The target is the CATRA-Associated Small Protein domain-containing protein from Actinomadura.

Target sequence: MERWPETSVREELLDLLNEIPRWRLPDDRWDRTEQYLRALDDALAARDIAELDAAAAGVELCCARRVTRLGEPSTVPPPEPVLERVNQLIHALEPTAPETPEDPLPEPPPVPS

Starting minibinder sequence: MSERIKRLLELFKSLFKRSLKKYKKKYKGRGDIDRFIKAMEKRAERYLEEFRYNLGEDGDDEDERAIRIFEKFIKDEIEKLKKQ

Folding the sequences together gives this model.
């Protein structure tokens, strides 16, 4: 697989996925989150950018806490299966070329004082 | 107007604007503009669906008004994209 999706999309997905470990949600919101993460995985496999975007929107919206009616009951950190899928998705989205973009900035020339 | 609905509306507007802002950078590439618009329209449907979910179980007049406000906001934002 070539570098699909493009870099800017991948970076946005990685930013989103890296936030999930810090979320605290009720259990049914985690179920919803997991369904959207599965849709992300399916969209990646199908190379379907519109479905990828819709799934990402679903994940983003899971962190929109319901502040409208119910004081949050108990919230919990992500269950282990969710974290495992998040990590798998992060791994699939990170560069896996034999080398990273490893052109660090050249060392500045030494400045003799 | 209910403060809960007002806060929810501002939250969802903010979330949608943040999503638009991130995707504007890509649409400047021109090659993806049709795909971008279709993606944002699909996201808009998802945003409305989640907004309704967060309003709760009642469909009273304030809920309907809030939905119309959010729907108009989304349509206006997408129309701006189409004109840029």
């Amino acid at each position: 697989m070539e570098r699909w999706p493009e870099t800017s999309v991948r970076e946005e997905l990685l930013d989103l996925l890296n936030e999930i470990p810090r979320w605290r949600l009720p259990d049914d919101r985690w179920d919803r989150t997991e369904q959207y993460l599965r849709a992300l995985d399916d969209a990646l496999a199908a190379r379907d950018i519109a479905e990828l975007d819709a799934a990402a929107a679903g994940v983003e919206l899971c962190c929109a806490r319901r502040v409208t009616r119910l004081g949050e009951p108990s919230t919990v950190p992500p269950p282990e299966p969710v974290l495992e899928r998040v990590n798998q998705l992060i791994h699939a989205l990170e560069p896996t070329a034999p080398e990273t973009p490893e052109d660090p900035l050249p060392e500045p020339p030494p400045v003799p004082s | 107007m209910s403060e809960r609905i007002k806060r929810l509306l501002e939250l969802f507007k903010s979330l949608f604007k943040r999503s638009l802002k991130k995707y504007k950078k890509k649409y400047k590439g021109r090659g993806d503009i049709d795909r971008f618009i279709k993606a944002m329209e699909k996201r808009a449907e998802r945003y409305l669906e989640e907004f309704r979910y967060n309003l709760g179980e009642d469909g009273d007049d304030e809920d309907e008004r809030a939905i119309r406000i959010f729907e108009k906001f989304i349509k206006d934002e997408i129309e701006k994209l189409k004109k840029q």

All structures and outcomes here are computed predictions, and none has been checked by experiment.

## Variant 1: Tyr47Leu and Glu50Tyr

Both swaps lie in binder helix 2. The starting design has no reliable placement on the target, so the old residues have no assignable contacts. Predicted affinity is lower, and the starting design remains the parent, the design on which the next swaps are made. The variant cannot be placed reliably either, leaving the drop unexplained.

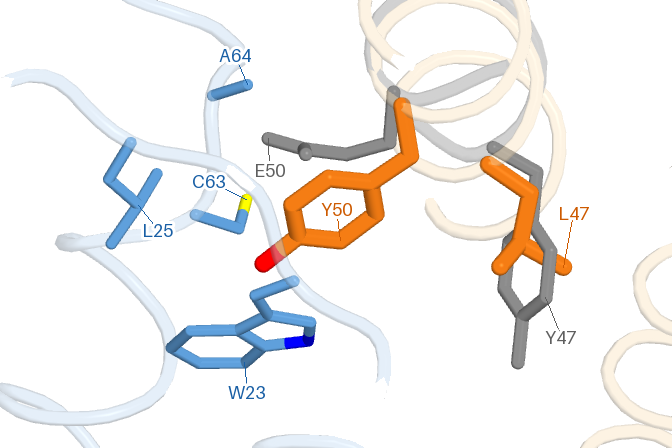
Tyr47Leu and Glu50Tyr near target Trp23, Leu25, Cys63 and Ala64, with the old binder overlaid on the new pose, old side chains gray, new ones orange and target residues blue. Dashes in these pictures mark polar contacts in a single prediction; the text counts only contacts that most of the models share.

## Variant 2: Arg4Asp and Tyr53Glu

Acidic side chains replace binder Arg4 in helix 1 and Tyr53 in helix 2, neither of which has known partners. Predicted affinity is about the same, so the parent stays. The added negative charge does not produce a dependable pose.

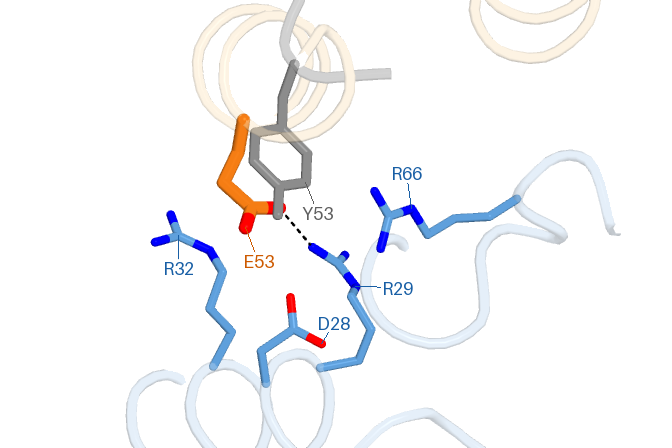
Tyr53Glu with target Asp28, Arg29, Arg32 and Arg66.

## Variant 3: Arg7Glu and Asn54Asp

Binder Arg7 in helix 1 and Asn54 in helix 2, also without assignable contacts, become acidic. Predicted affinity is higher, and this variant becomes the parent. Binder Asp54 forms a salt bridge with target Arg29, while Glu7 has no consistent partner. Charge pairing plausibly helps position the binder, although the two swaps cannot be separated.

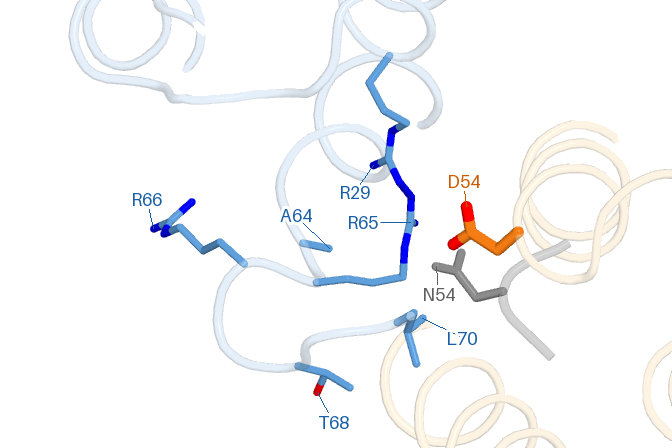
Asn54Asp with target Arg29, Arg65 and Arg66.

## Variant 4: Tyr23Leu and Tyr53Phe

Binder Tyr23 in helix 1 rests against target Asp53. The binder's Tyr53 hydrogen-bonds to target Asp28 and lies against Asp28, Arg29 and Arg32. The swaps leave predicted affinity essentially unchanged and are not kept.

Leu23 only grazes target Asp53, and Phe53 still touches target Asp28 and Arg32 but has no hydroxyl to bond with. Binder Arg43 also loses its hold on target Asp53. The lost hydrogen bonds appear dispensable, perhaps because water can satisfy the same groups.

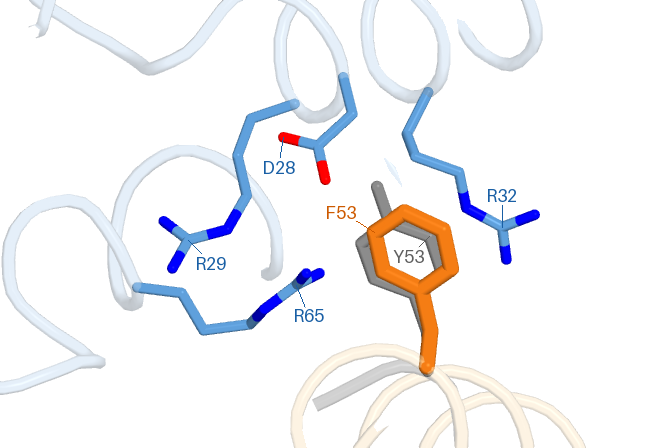
Tyr53Phe beside target Asp28, Arg29 and Arg32.

## Variant 5: Leu15Tyr and Asp54Phe

Binder Leu15 in helix 1 touches target Leu61 and Ala64, while Asp54 pairs with target Arg29. With aromatic rings at both positions, predicted affinity hardly moves, and the parent stands.

Tyr15 retains only target Ala64, and Phe54 leans on target Arg29. Elsewhere, binder Arg4 reaches target Arg69, and binder Lys42 stops packing against target Glu51. A ring lying against arginine may make up for the missing salt bridge.

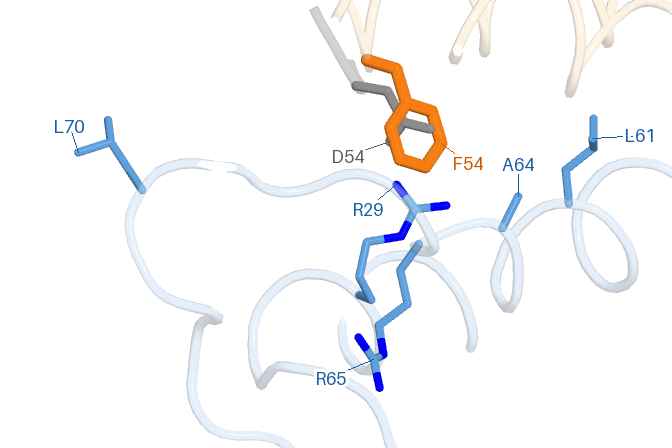
Asp54Phe with target Arg29, Leu61 and Ala64.

## Variant 6: Leu11Gln and Arg46Val

Binder Leu11 in helix 1 just brushes target Arg65. Binder Arg46 in helix 2 lies across target Tyr36, Ala54, Ala57 and Gly58, hydrogen-bonding to the Ala54 backbone. The variant has higher predicted affinity, and both swaps carry forward.

Gln11 fits along the target loop from Arg65 to Val67 and hydrogen-bonds to the backbone of Val67, a residue that binder Glu7 now touches too. Val46 keeps target Tyr36, Ala54 and Ala57. That largely nonpolar patch may prefer compact valine to a long, charged arginine, though either swap could account for the gain.

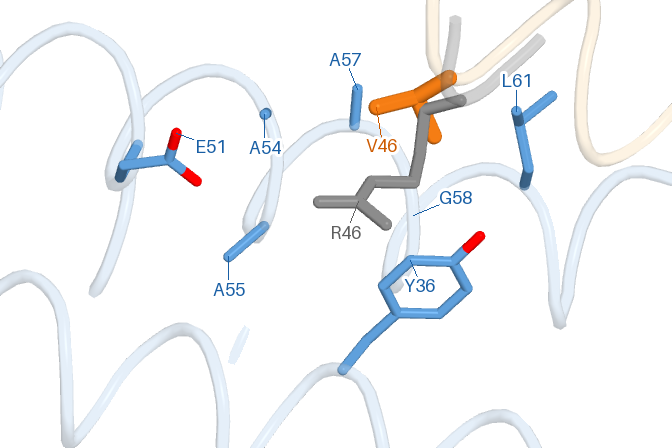
Arg46Val facing target Tyr36, Ala54, Ala57 and Gly58.

## Variant 7: Lys42Met and Glu50Ile

In binder helix 2, Lys42 pairs with target Glu51 and touches Ala50 and Ala54. Binder Glu50 forms salt bridges with target Arg32 and Arg65, hydrogen-bonds to Tyr36 and contacts Leu61. Making both positions hydrophobic lowers predicted affinity, so the parent is retained.

Met42 lies against target Ala50, Glu51 and Ala54, and Ile50 against target Tyr36, Gly58 and Leu61. This packing probably cannot repay the lost salt bridges and hydrogen bond.

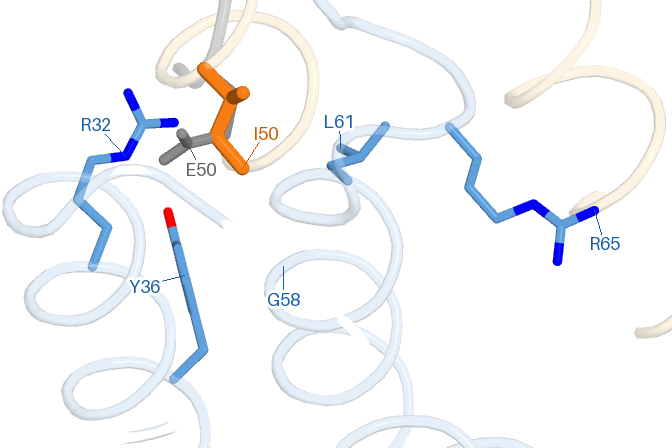
Glu50Ile among target Arg32, Tyr36, Leu61 and Arg65.

## Variant 8: Gln11Tyr and Arg30Ile

Binder Gln11 holds the target loop through the Val67 backbone. Arg30, in a binder loop, pairs with target Glu6 and hydrogen-bonds to Ser8. There is no clear change in predicted affinity, and neither swap is adopted.

Tyr11 bonds to the backbone of target Ala64 instead and touches Arg65, while Ile30 finds no lasting contact. One backbone bond may substitute for another, and the contacts of binder Arg30 seem to add little.

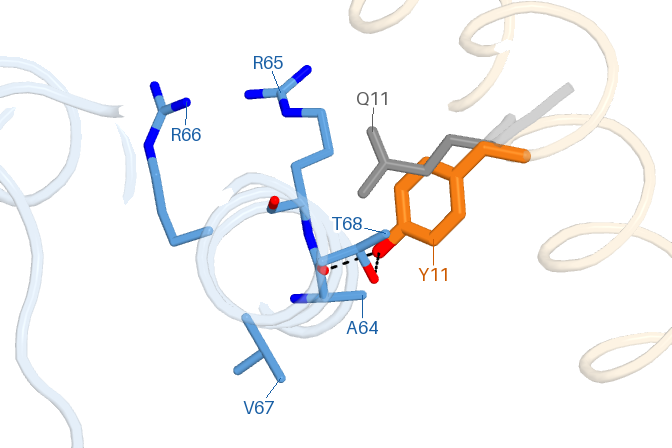
Gln11Tyr along the target loop from Ala64 to Thr68.

## Variant 9: Leu8Phe and Glu50Trp

Binder Leu8 in helix 1 sits against target Val67, and binder Glu50 makes its polar links to target Arg32, Tyr36 and Arg65. Predicted affinity comes out lower, and the swaps are dropped.

Phe8 scarcely reaches target Val67. Trp50 spreads over target Arg29, Arg32, Tyr36, Leu61 and Cys62 and bonds to the Gly58 backbone, while binder Glu49 gains a hydrogen bond to target Tyr36. Even broad contact seems a poor trade for the charge at position 50, although weaker packing at position 8 may contribute.

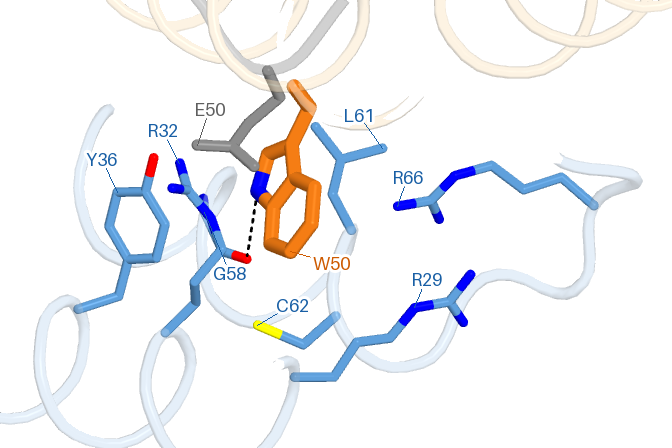
Glu50Trp with target Arg29, Arg32, Tyr36, Gly58 and Leu61.

## Variant 10: Gln11Leu and Arg30Lys

Binder Gln11, bonded to the target Val67 backbone, reverts to leucine, and Arg30, which contacts target Glu6 and Ser8, becomes lysine. Predicted affinity stays level, and the parent is unchanged.

Leu11 makes only glancing contact with target Ala64, and Lys30 preserves the bridge to target Glu6. Since glutamine can go at little apparent cost, Arg46Val looks the likelier source of the gain in variant 6.

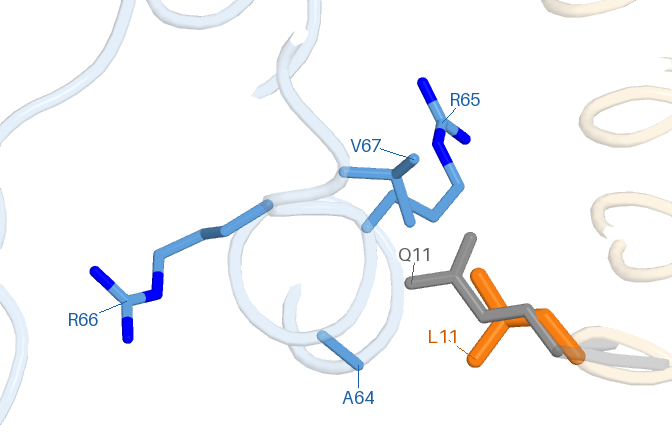
Gln11Leu beside target Ala64, Arg65, Arg66 and Val67.

## Variant 11: Arg4Phe and Tyr53Phe

Binder Arg4, near the start of helix 1, has no stable partner, and Tyr53 touches only target Arg32 in this parent. The pair gives higher predicted affinity and becomes the new parent.

Phe4 lies along target Val67, Thr68 and Arg69, while Phe53 stays on target Arg32. Binder Leu8 and Glu50 both reach target Arg66, and the backbone of binder Leu55 hydrogen-bonds to target Arg69. The new ring against the loop is the more plausible cause, since Tyr53Phe belonged to a neutral pair in variant 4.

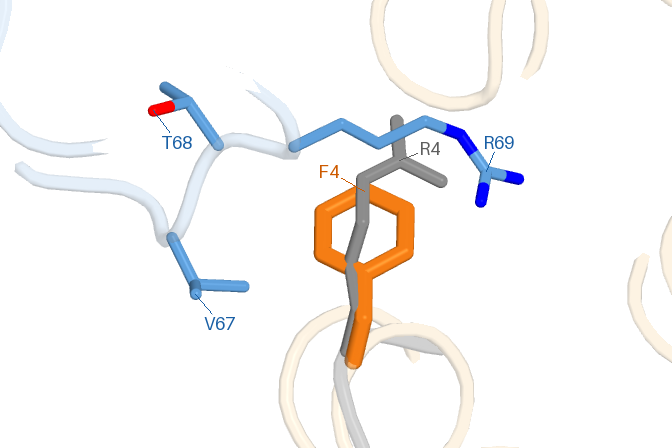
Arg4Phe against target Val67, Thr68 and Arg69.

## Variant 12: Phe12Tyr and Tyr23Leu

In binder helix 1, Phe12 rests on target Arg66 and Tyr23 on target Asp53. Predicted affinity is much higher, and both swaps join the parent.

Tyr12 keeps its packing, adds a hydrogen bond to target Arg66 and reaches Leu61, whereas Leu23 hardly meets target Asp53. Binder Arg35 and Lys38 gain target Ala50's neighborhood, touching Ile49 and Ala50 respectively. Binder Asp54 regains its bridge to target Arg29, while binder Glu50 loses its bridge to target Arg66. The added hydroxyl may secure the target loop, but a smaller residue 23 could also let the helices settle differently.

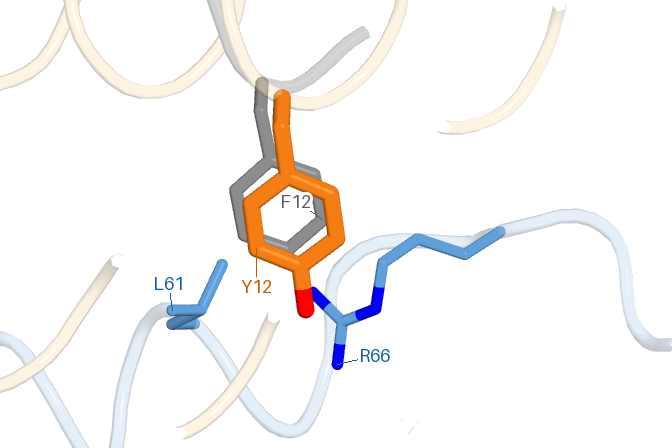
Phe12Tyr with target Leu61 and Arg66.

## Variant 13: Leu23Lys and Val46Arg

Binder Leu23 skims target Asp53, and Val46 sits on target Tyr36 and Ala54. With both made basic, predicted affinity is far lower, so the parent stays.

Lys23 forms salt bridges with target Glu12 and Asp53, Arg46 with target Glu51, and binder Arg43 with target Glu60. However, binder Lys22 and Lys26 lose their bridges to target Glu60 and Asp53, and position 46 loses target Ala54. The new pairs seem partly to displace existing ones, and arginine may fit the nonpolar patch poorly, consistent with variant 6.

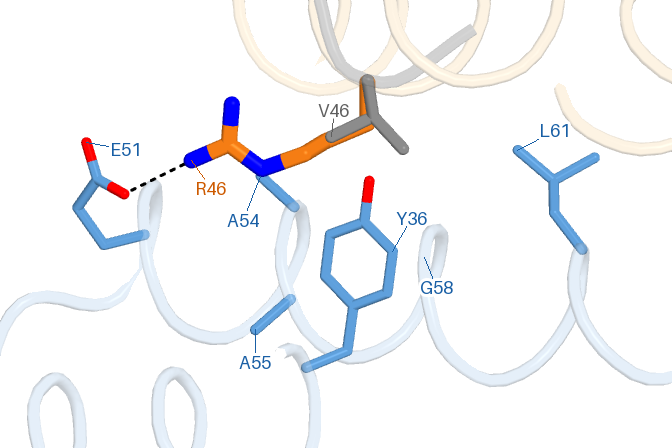
Val46Arg with target Tyr36, Glu51 and Ala54.

## Variant 14: Tyr27Asn and Arg30Lys

Binder Tyr27 in helix 1 hydrogen-bonds to target Asp53, and Arg30 in the following loop pairs with target Glu6. Predicted affinity is similar, and the swaps are set aside. Neither new residue holds a contact, which suggests that these interactions contribute little.

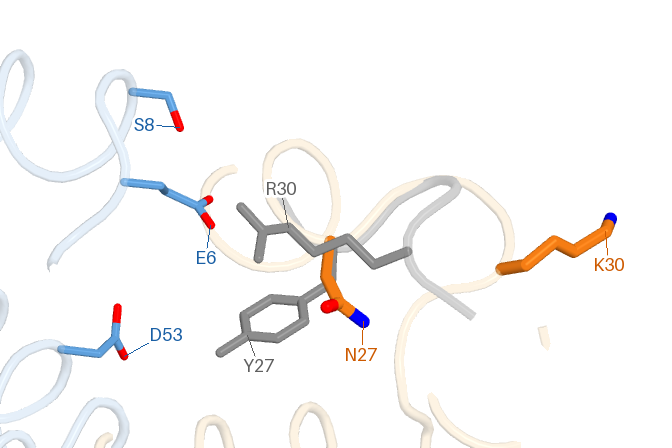
Tyr27Asn and Arg30Lys near target Glu6, Ser8 and Asp53.

## Variant 15: Leu8Ile and Lys42Val

Binder Leu8 nestles against target Arg66 and Val67, and Lys42 forms a salt bridge with target Glu51. The result is lower predicted affinity, and the parent is kept.

Ile8 touches only target Val67, and Val42 only target Ala54. Reduced loop packing, the lost charge pair or both could be responsible. Each position also changed in an earlier unfavorable pair, but never alone.

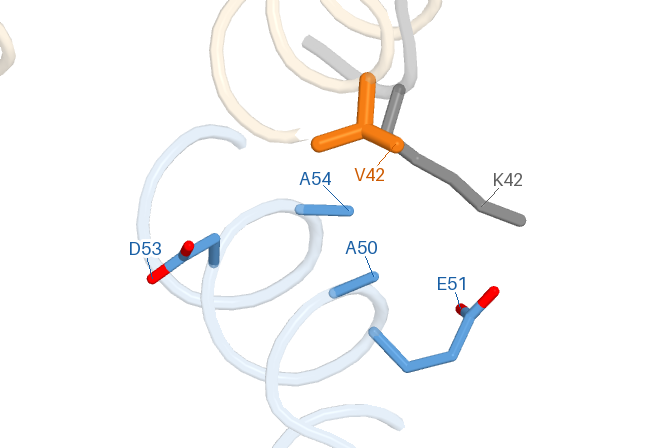
Lys42Val near target Ala50, Glu51 and Ala54.

## Variant 16: Phe4Trp and Glu49Gln

Binder Phe4 covers target Val67 through Arg69, and Glu49 in helix 2 pairs with target Arg32. Little happens to predicted affinity, and neither swap is kept.

Trp4 retains target Thr68 and Arg69, while Gln49 hydrogen-bonds to target Tyr36. Position 4 apparently accepts a larger ring, and the new hydrogen bond may offset the lost salt bridge.

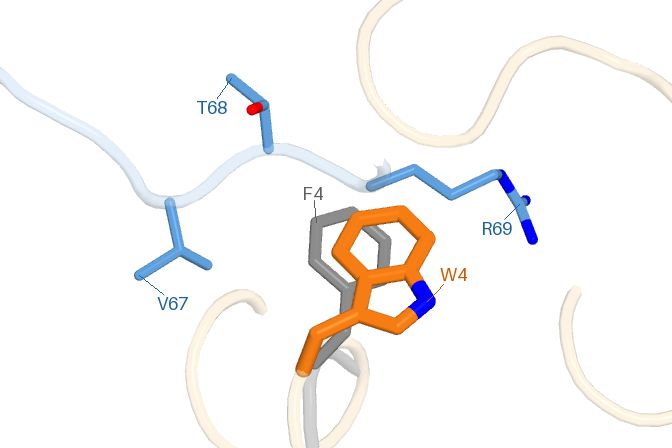
Phe4Trp beside target Val67, Thr68 and Arg69.

## What the predictions favor

The best design is variant 12, with far higher predicted affinity than the start and a confidently modelled interface. It carries Arg4Phe, Arg7Glu, Leu11Gln, Phe12Tyr, Tyr23Leu, Arg46Val, Tyr53Phe and Asn54Asp.

Final sequence: MSEFIKELLEQYKSLFKRSLKKLKKKYKGRGDIDRFIKAMEKRAEVYLEEFRFDLGEDGDDEDERAIRIFEKFIKDEIEKLKKQ

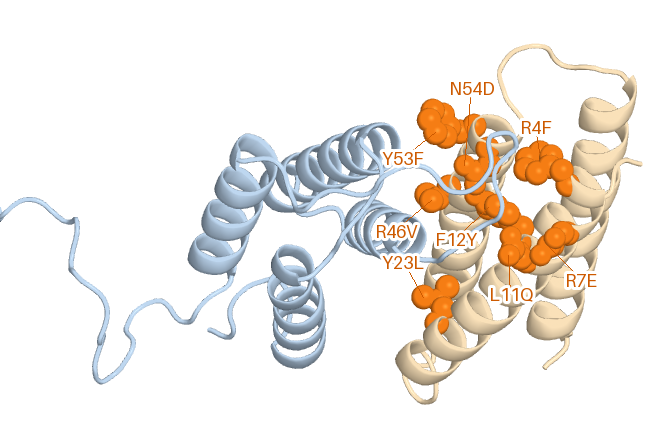
The final complex, with the target pale blue, the binder pale orange and side chains that differ from the start as orange spheres.

Because swaps came in pairs, preferences at single positions remain inferences. On binder helix 1, the predictions favor side chains that lie against the target loop from Arg66 to Arg69: an aromatic ring at position 4, leucine at 8, and a tyrosine at 12 that both packs and hydrogen-bonds.

On binder helix 2, they favor matching the local chemistry: lysine at 42 for target Glu51, compact valine at 46 for target Tyr36 and Ala54, and glutamate at 50 for target Arg29, Arg32 and Tyr36. Aspartate at binder position 54 suits the target's arginines, although an earlier parent tolerates phenylalanine there. Binder positions 11, 27, 30 and 49 appear more forgiving.

The predictions argue against replacing the charges at binder positions 42 and 50 with hydrophobic groups, and against placing long basic residues at 23 and 46 together, even though they form new salt bridges.